A nanobody against COP9 signalosome subunit 7a

One glutamate supplies the only charge on a mostly helical patch of COP9 signalosome complex subunit 7a from Neoptera, the target of this nanobody. Every structure and outcome here is computed, and no affinity has been measured.

Target sequence: MTNMKDSATTTASSSSNPLEQFVLLAKSAKGAAAMELIRQVLSAPGVHVFGELLDMPNIKELENGPNINYYRTLKLFAYGTYRQYLENKDQLLELSIAEKKKLQHLTIVTLATKLKVRFL

Starting nanobody: QVQLVETGGGLVQPGGSLRLSCTASGFTFSSYITTWYRQAPGKQRELVAVIYSIFGTTNYTDSVRGRFTISRDNTKNMVYLQMNSLKPEDTAVYYCNVLGNESWGQGTQVTVSS

Computed backbone of the complex, before any changes:
């Protein structure tokens, strides 16, 4: 059942979609905070687009350090597939069951979209 | 399913203090990144403070750093915002939420007026 409170209790100025909240926090999140944001966004219900978060400077900095697996895993959710996860597990975060299902769902949508474009 | 209730607002003079409380039903705060936002009349809702779940790391917007403190009490399942050295610019409705949740409480009004 959809929560009607979203439309009744939300202020007029900005209804937060879930990705906007993650992007806002990522502006000042470094180190452990940035890693925690990535872990939570991968499993967040309703978040299916990751490119804006991936491109933020504080998130990109993970690519240059010992926690590059966080950055790679977010990039995988943004642009990759479940097969790429299976082939590269040693370079990625260990995914929960929920995170794996989400990546499989994203993969199906991505492949269906590409197939549709090909037949146009 | 998730409901958040903010309390502890009121009218206070500049330099005064207030402690806001956030209670929730349907989840435990220890598992979530929890935030305080505020919204002044005619302005957009802005981030005030955040407390992270694993190590309890905190962060603040620059305008409140050193004056406000976010904290969590896991035994009571509550999150707080201690506001010290209040200024008229802090006047707003204050909201708490957990990251990723799209439902908002009614908020609690803080008014700082001489």
């Amino acid at each position: 059942m959809t929560n009607m409170k979203d439309s009744a209790t939300t202020t007029a100025s900005s209804s937060s979609n879930p990705l906007e909240q993650f992007v806002l926090l990522a502006k000042s999140a470094k180190g452990a905070a940035a890693m925690e944001l990535i872990r939570q966004v991968l499993s967040a219900p309703g978040v299916h687009v990751f490119g804006e978060l991936l491109d933020m400077p504080n998130i990109k900095e993970l690519e240059n350090g010992p926690n590059i697996n966080y950055y790679r895993t977010l990039k995988l959710f943004a642009y990759g597939t479940y097969r790429q996860y299976l082939e590269n597990k040693d370079q990625l975060l260990e995914l929960s069951i929920a995170e794996k299902k989400k990546l499989q769902h994203l993969t199906i949508v991505t492949l269906a979209t590409k197939l549709k474009v090909r037949f146009l | 399913q998730v409901q958040l209730v903010e309390t502890g607002g009121g009218l206070v003079q500049p330099g005064g203090s207030l402690r806001l409380s956030c209670t929730a039903s349907g989840f435990t705060f220890s598992s979530y990144i929890t935030t305080w936002y505020r919204q002044a009349p005619g302005k957009q809702r802005e981030l005030v403070a955040v407390i992270y779940s694993i190590f309890g790391t905190t962060n603040y917007t620059d305008s409140v750093r050193g004056r406000f403190t976010i904290s969590r009490d896991n035994t009571k399942n509550m999150v707080y915002l201690q506001m010290n050295s209040l200024k008229p610019e802090d006047t707003a409705v204050y909201y708490c939420n957990v990251l990723g949740n799209e439902s908002w409480g009614q908020g609690t009004q803080v008014t700082v007026s001489s």

Numbering runs sequentially along each chain, without an antibody scheme. Every replacement is in the nanobody, and each mutant is made from and compared with the running best, initially the starting design.

What happens with I54F in CDR2 plus N97D and L99F in CDR3? Prediction: binding is weaker. I54 lies against target E36, N97 grazes target Q21, and L99 rests on target Q21, F22 and L25. The mutant has no reliable pose, so the cause is unclear.

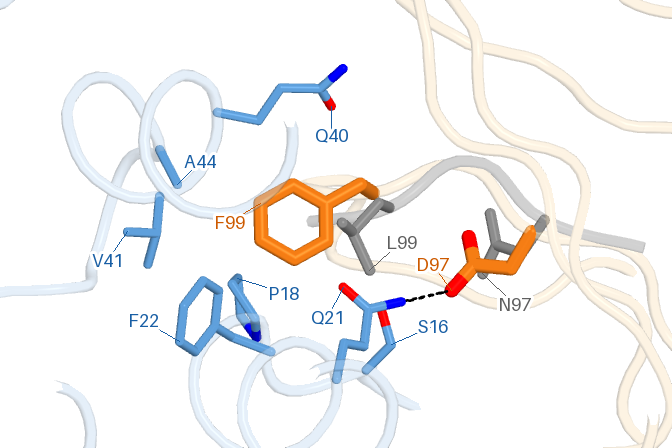
L99F and N97D near target Q21 and F22, with old side chains gray, new ones orange and target residues blue. Here and below, any dashes link polar atoms that lie close in one sampled model; only those that persist from model to model count as bonds in the text.

How does I33V in CDR1 fare? Prediction: affinity is about the same. Isoleucine touches target E36, L37 and Q40; the shorter valine loses L37. The pose shifts and framework Q44 meets target T11, which may compensate. The starting design stays.

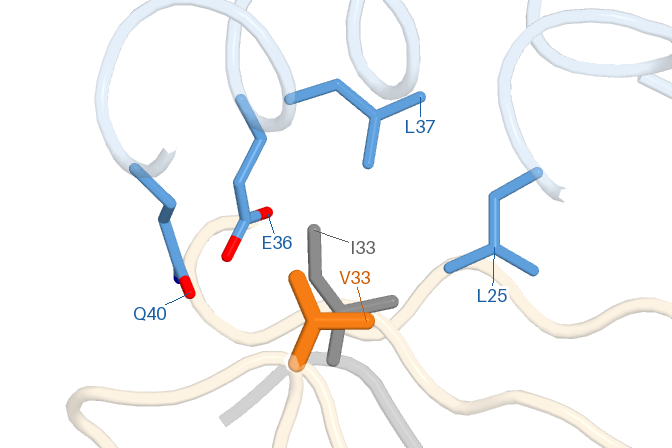
I33V with target E36, L37 and Q40.

What does T35N in CDR1 do? Prediction: computed binding goes down. Threonine sits against target L25, whereas the mutant finds no dependable placement. A polar amide probably suits that leucine less than threonine's methyl group does.

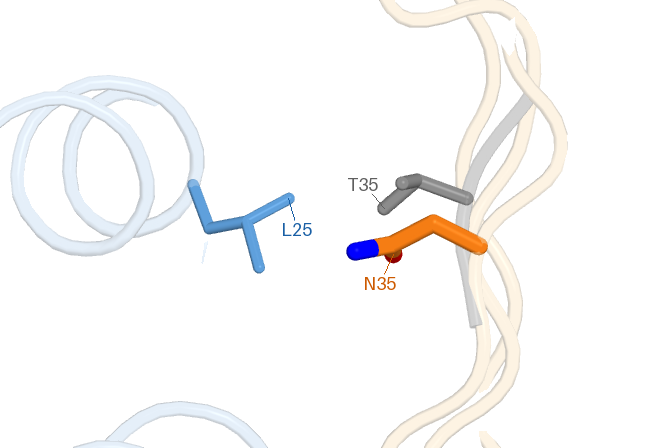
T35N with target L25.

What about L99Y on its own? Prediction: this is a poorer binder. Leucine nestles against target Q21, F22 and L25, but with tyrosine the pose is uncertain. A large ring may not fit there.

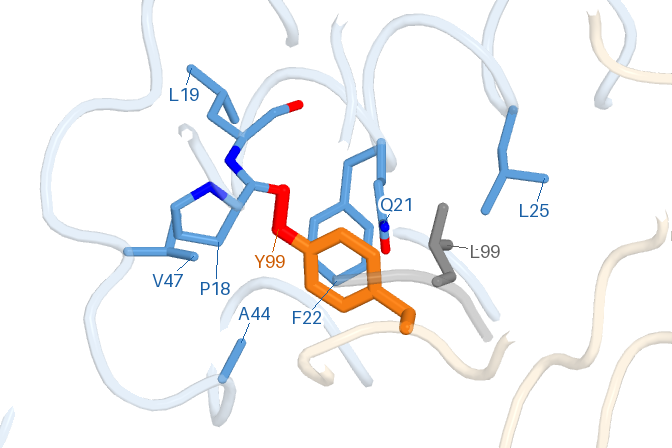
L99Y with target Q21, F22 and L25.

How does V50L in CDR2 fare with L99V and E102R? Prediction: affinity is lower. V50 and L99 both touch target L25, and CDR3 residue E102 lies on target P18. Two sizes and a charge change at once, and no trustworthy pose separates their effects.

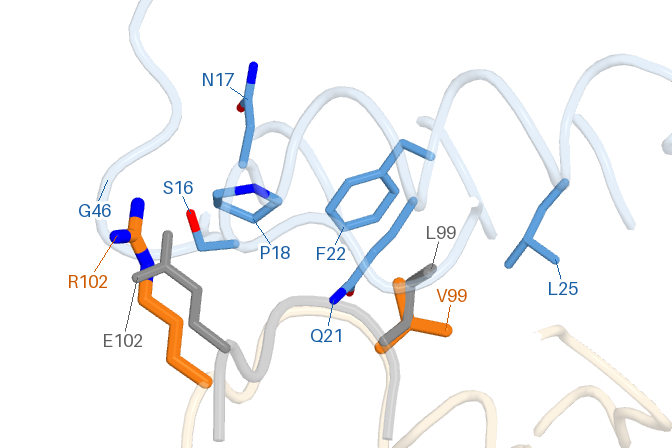
L99V and E102R with target P18, F22 and L25.

What follows from S31D in CDR1 with T35N and N97W? Prediction: a loss, with no settled pose. Originally S31 only brushes target Q40, and N97 target Q21. T35N, beside target L25, is unfavorable alone and could be explanation enough.

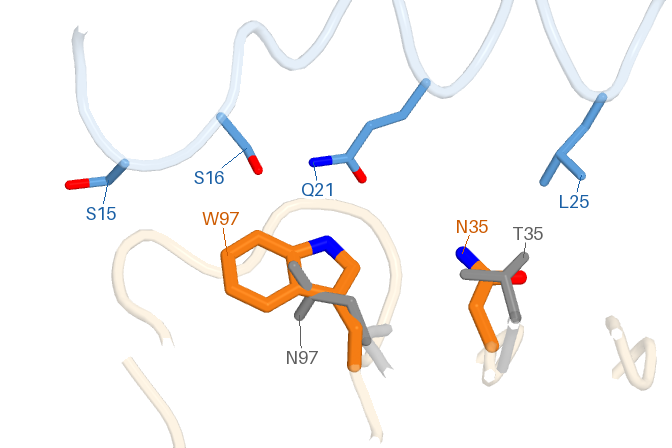
N97W and T35N with target Q21 and L25.

What do T35M and Y52F do together? Prediction: the mutant binds more weakly. Methionine lengthens the side chain facing target L25, while phenylalanine removes the hydroxyl from the CDR2 ring lying on target A33 and E36. With the placement in doubt, either could be responsible.

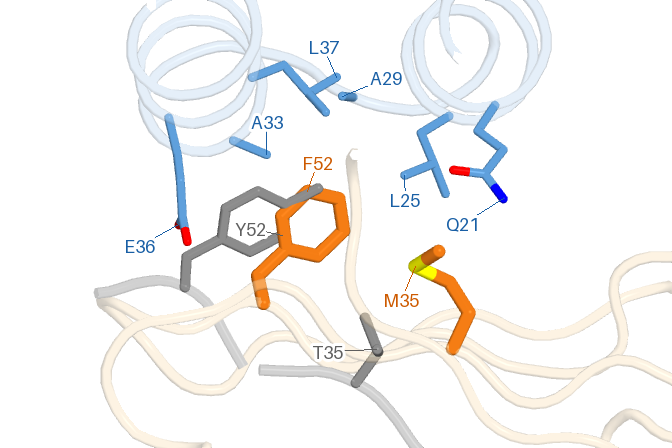
Y52F and T35M with target L25, A33 and E36.

How does S53D in CDR2 fare? Prediction: computed binding falls, and no convincing pose emerges. Serine hydrogen-bonds to target E36 and Q40. Aspartate cannot donate as that hydroxyl does, and its negative charge probably repels E36.

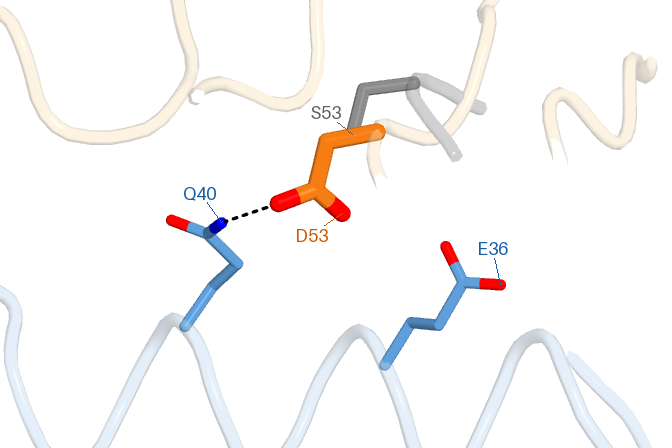
S53D with target E36 and Q40.

What does Y32R in CDR1 do? Prediction: the mutant binds more tightly and becomes the running best. Neither tyrosine nor arginine touches the target consistently in this comparison, so contacts do not explain the gain.

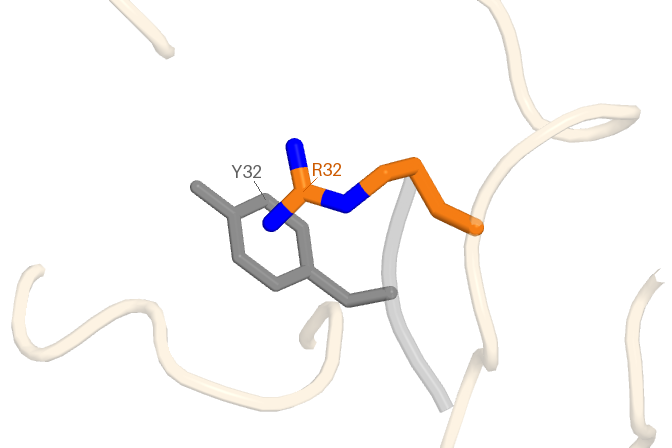
Y32R, with no target residue near enough to draw.

What happens with I54V and L99P? Prediction: a large gain, and both are carried forward. V54 keeps isoleucine's packing and backbone hydrogen bond with target E36. P99 holds on to target F22 and L25 but leaves Q21. In CDR1, S31 and I33 gain backbone hydrogen bonds to target Q40, and I33 settles against target L37. Proline may stiffen CDR3 and help seat the nanobody, though neither replacement is tested alone.

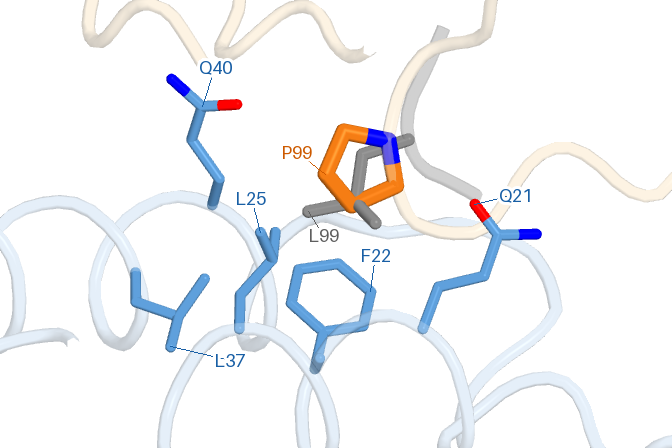
L99P with target Q21, F22 and L25.

How does Y52S fare? Prediction: affinity drops. Tyrosine covers target A33 and E36, while serine touches target L25 in a different pose. The broad ring plausibly helps hold CDR2 in position.

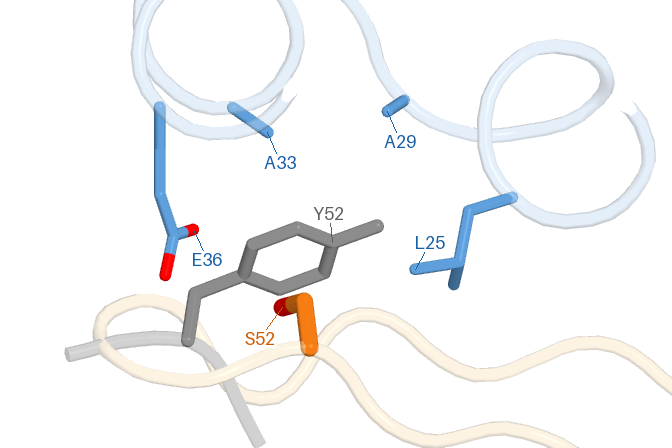
Y52S with target L25, A33 and E36.

What about G100L with N101S in CDR3? Prediction: binding is much weaker. Both original residues form backbone hydrogen bonds with target Q21. L100 instead meets target P18, F22 and A44, and S101 scarcely reaches Q21. N97 gains a hydrogen bond to Q21, but P99 loses target L25. The added bulk seems to displace the loop.

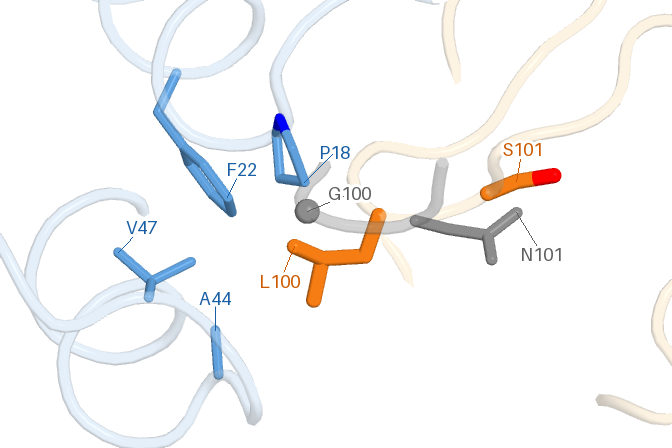
G100L and N101S with target P18, F22 and A44.

What do R32N and G100N do? Prediction: a large loss. In the running best, R32 now hydrogen-bonds to target Q40, which the shorter asparagine hardly reaches. N100 trades glycine's bond to target Q21 for contact with target F22 and A44 and a hydrogen bond to the target P45 backbone. Position 100 may lack room for a side chain, although both mutants testing it carry a second replacement.

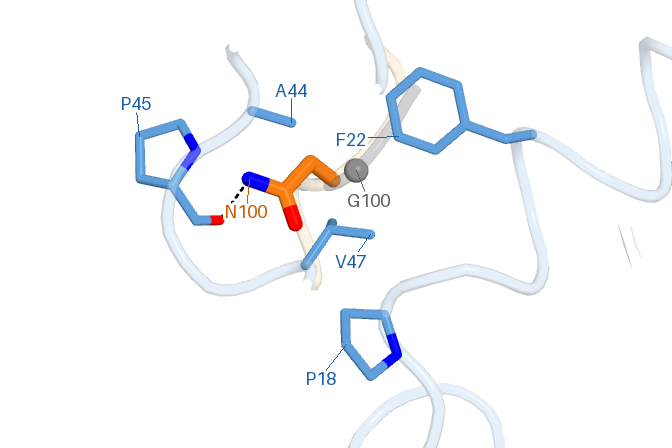
G100N with target F22, A44 and P45.

How does E102S fare? Prediction: affinity is essentially unchanged, and the running best stays. Glutamate rests on target P18; serine makes no lasting contact, and the pose shifts. That contact appears dispensable.

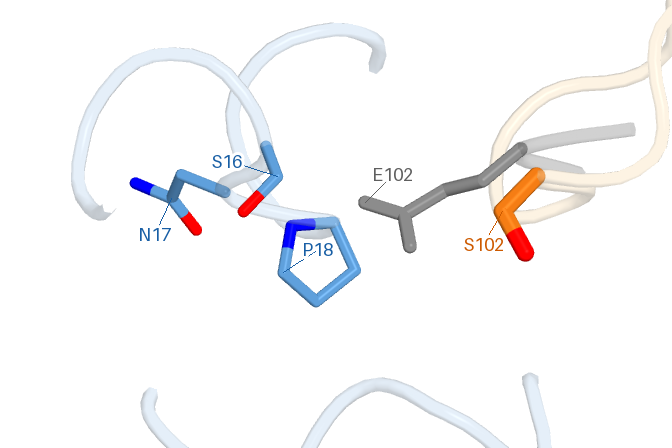
E102S with target S16, N17 and P18.

What does the reversal R32Y do? Prediction: computed binding goes down. Arginine's hydrogen bond to target Q40 gives way to a glancing touch. As with asparagine, the loss of a long, flexible hydrogen-bond donor may be the reason.

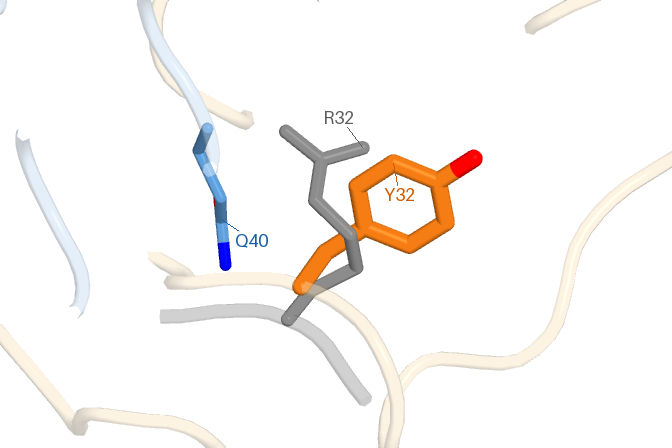
R32Y with target Q40.

What happens with S31D and T35Y? Prediction: this is a far poorer binder, without a credible pose. S31 bonds to target Q40 through its backbone, and T35 touches target L25. Tyrosine may crowd that leucine, as asparagine and methionine might, but the new negative charge could also contribute.

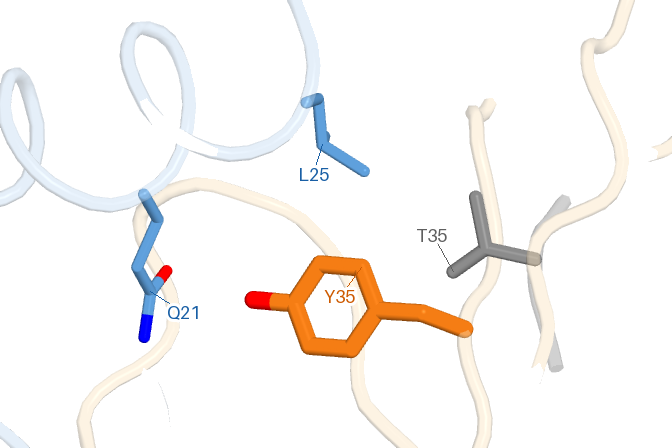
T35Y with target Q21 and L25.

How do V54N and N97S fare? Prediction: binding stays about level, and neither is kept. N54 retains the backbone hydrogen bond to target E36 but loses valine's packing. S97 and framework Y37 gain hydrogen bonds to target Q21, while G100 and N101 lose theirs, and P99 swaps target L25 for Q21. Gains and losses may cancel.

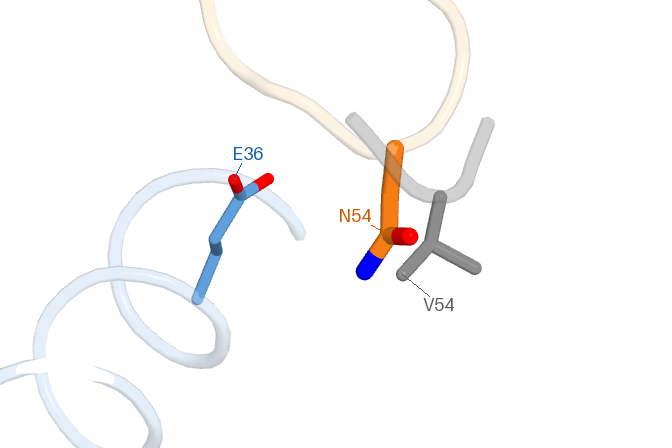
V54N with target E36.

What follows from S31T, F55R in CDR2 and E102S? Prediction: affinity is higher, and all three enter the running best. T31 preserves the backbone hydrogen bond to target Q40. R55 only skims target A32, where phenylalanine packed, and S102 gives up target P18. These contacts do not explain the gain. Since E102S alone makes little difference, the other replacements or the combination probably matter.

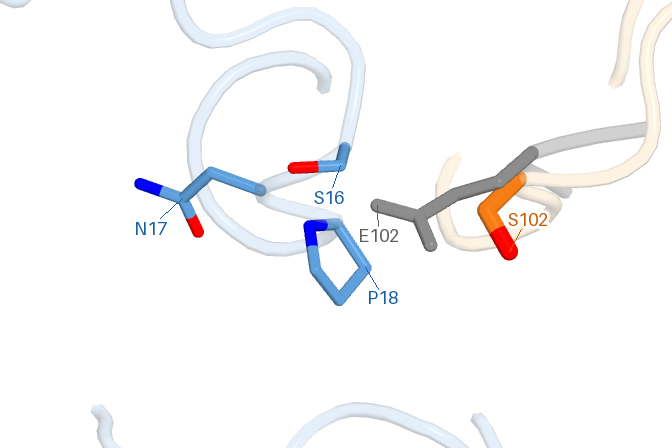
E102S with target S16, N17 and P18.

What do T28S in CDR1 and G56N and T57E in CDR2 do? Prediction: computed binding holds steady, and the running best stays. None of the original residues has a persistent target contact, and among the new ones only E57 grazes target A33. These positions seem peripheral.

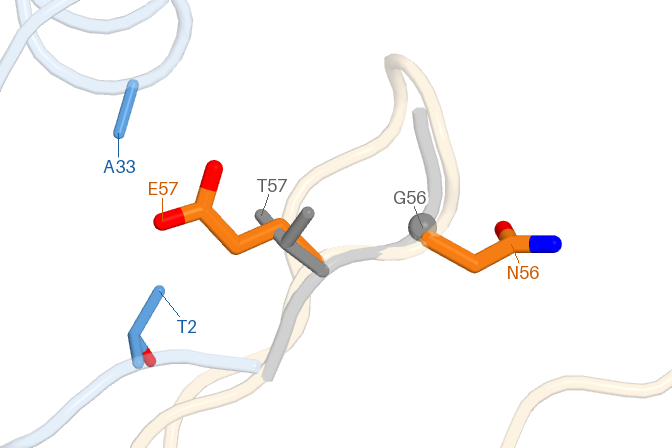
T57E and G56N near target T2 and A33, with the old binder laid onto the new pose.

The overall best carries S31T, Y32R, I54V, F55R, L99P and E102S. It has a confidently modelled interface and is predicted to bind far more tightly than the start.

Final nanobody: QVQLVETGGGLVQPGGSLRLSCTASGFTFSTRITTWYRQAPGKQRELVAVIYSVRGTTNYTDSVRGRFTISRDNTKNMVYLQMNSLKPEDTAVYYCNVPGNSSWGQGTQVTVSS

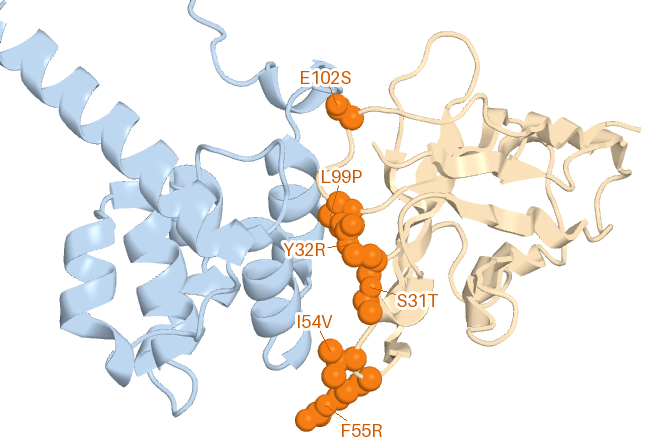
The final complex, with the target pale blue, the binder pale orange and side chains that differ from the start as orange spheres.

The predictions favor covering the target's hydrophobic L25 and its neighbors F22 and L24 with compact side chains: nanobody T35, L47, V50 and P99, with framework Y37 alongside on L24. They disfavor aromatic rings at 99, and every mutant with a larger residue at 35 is a predicted loss.

Around target E36 and Q40, the predictions favor a small hydroxyl at nanobody position 53, tyrosine at 52, a branched aliphatic residue at 33 and arginine at 32. Positions 31, 33 and 54 contribute backbone hydrogen bonds. Nearby, nanobody N59 bonds to target S28, though it is never varied. Aspartate at 53 and a small residue at 52 are best avoided.

At target Q21, the predictions favor keeping nanobody G100 and N101 with their backbone hydrogen bonds, and avoiding bulk at 100. Nanobody positions 28, 56, 57 and 102 appear to leave more freedom.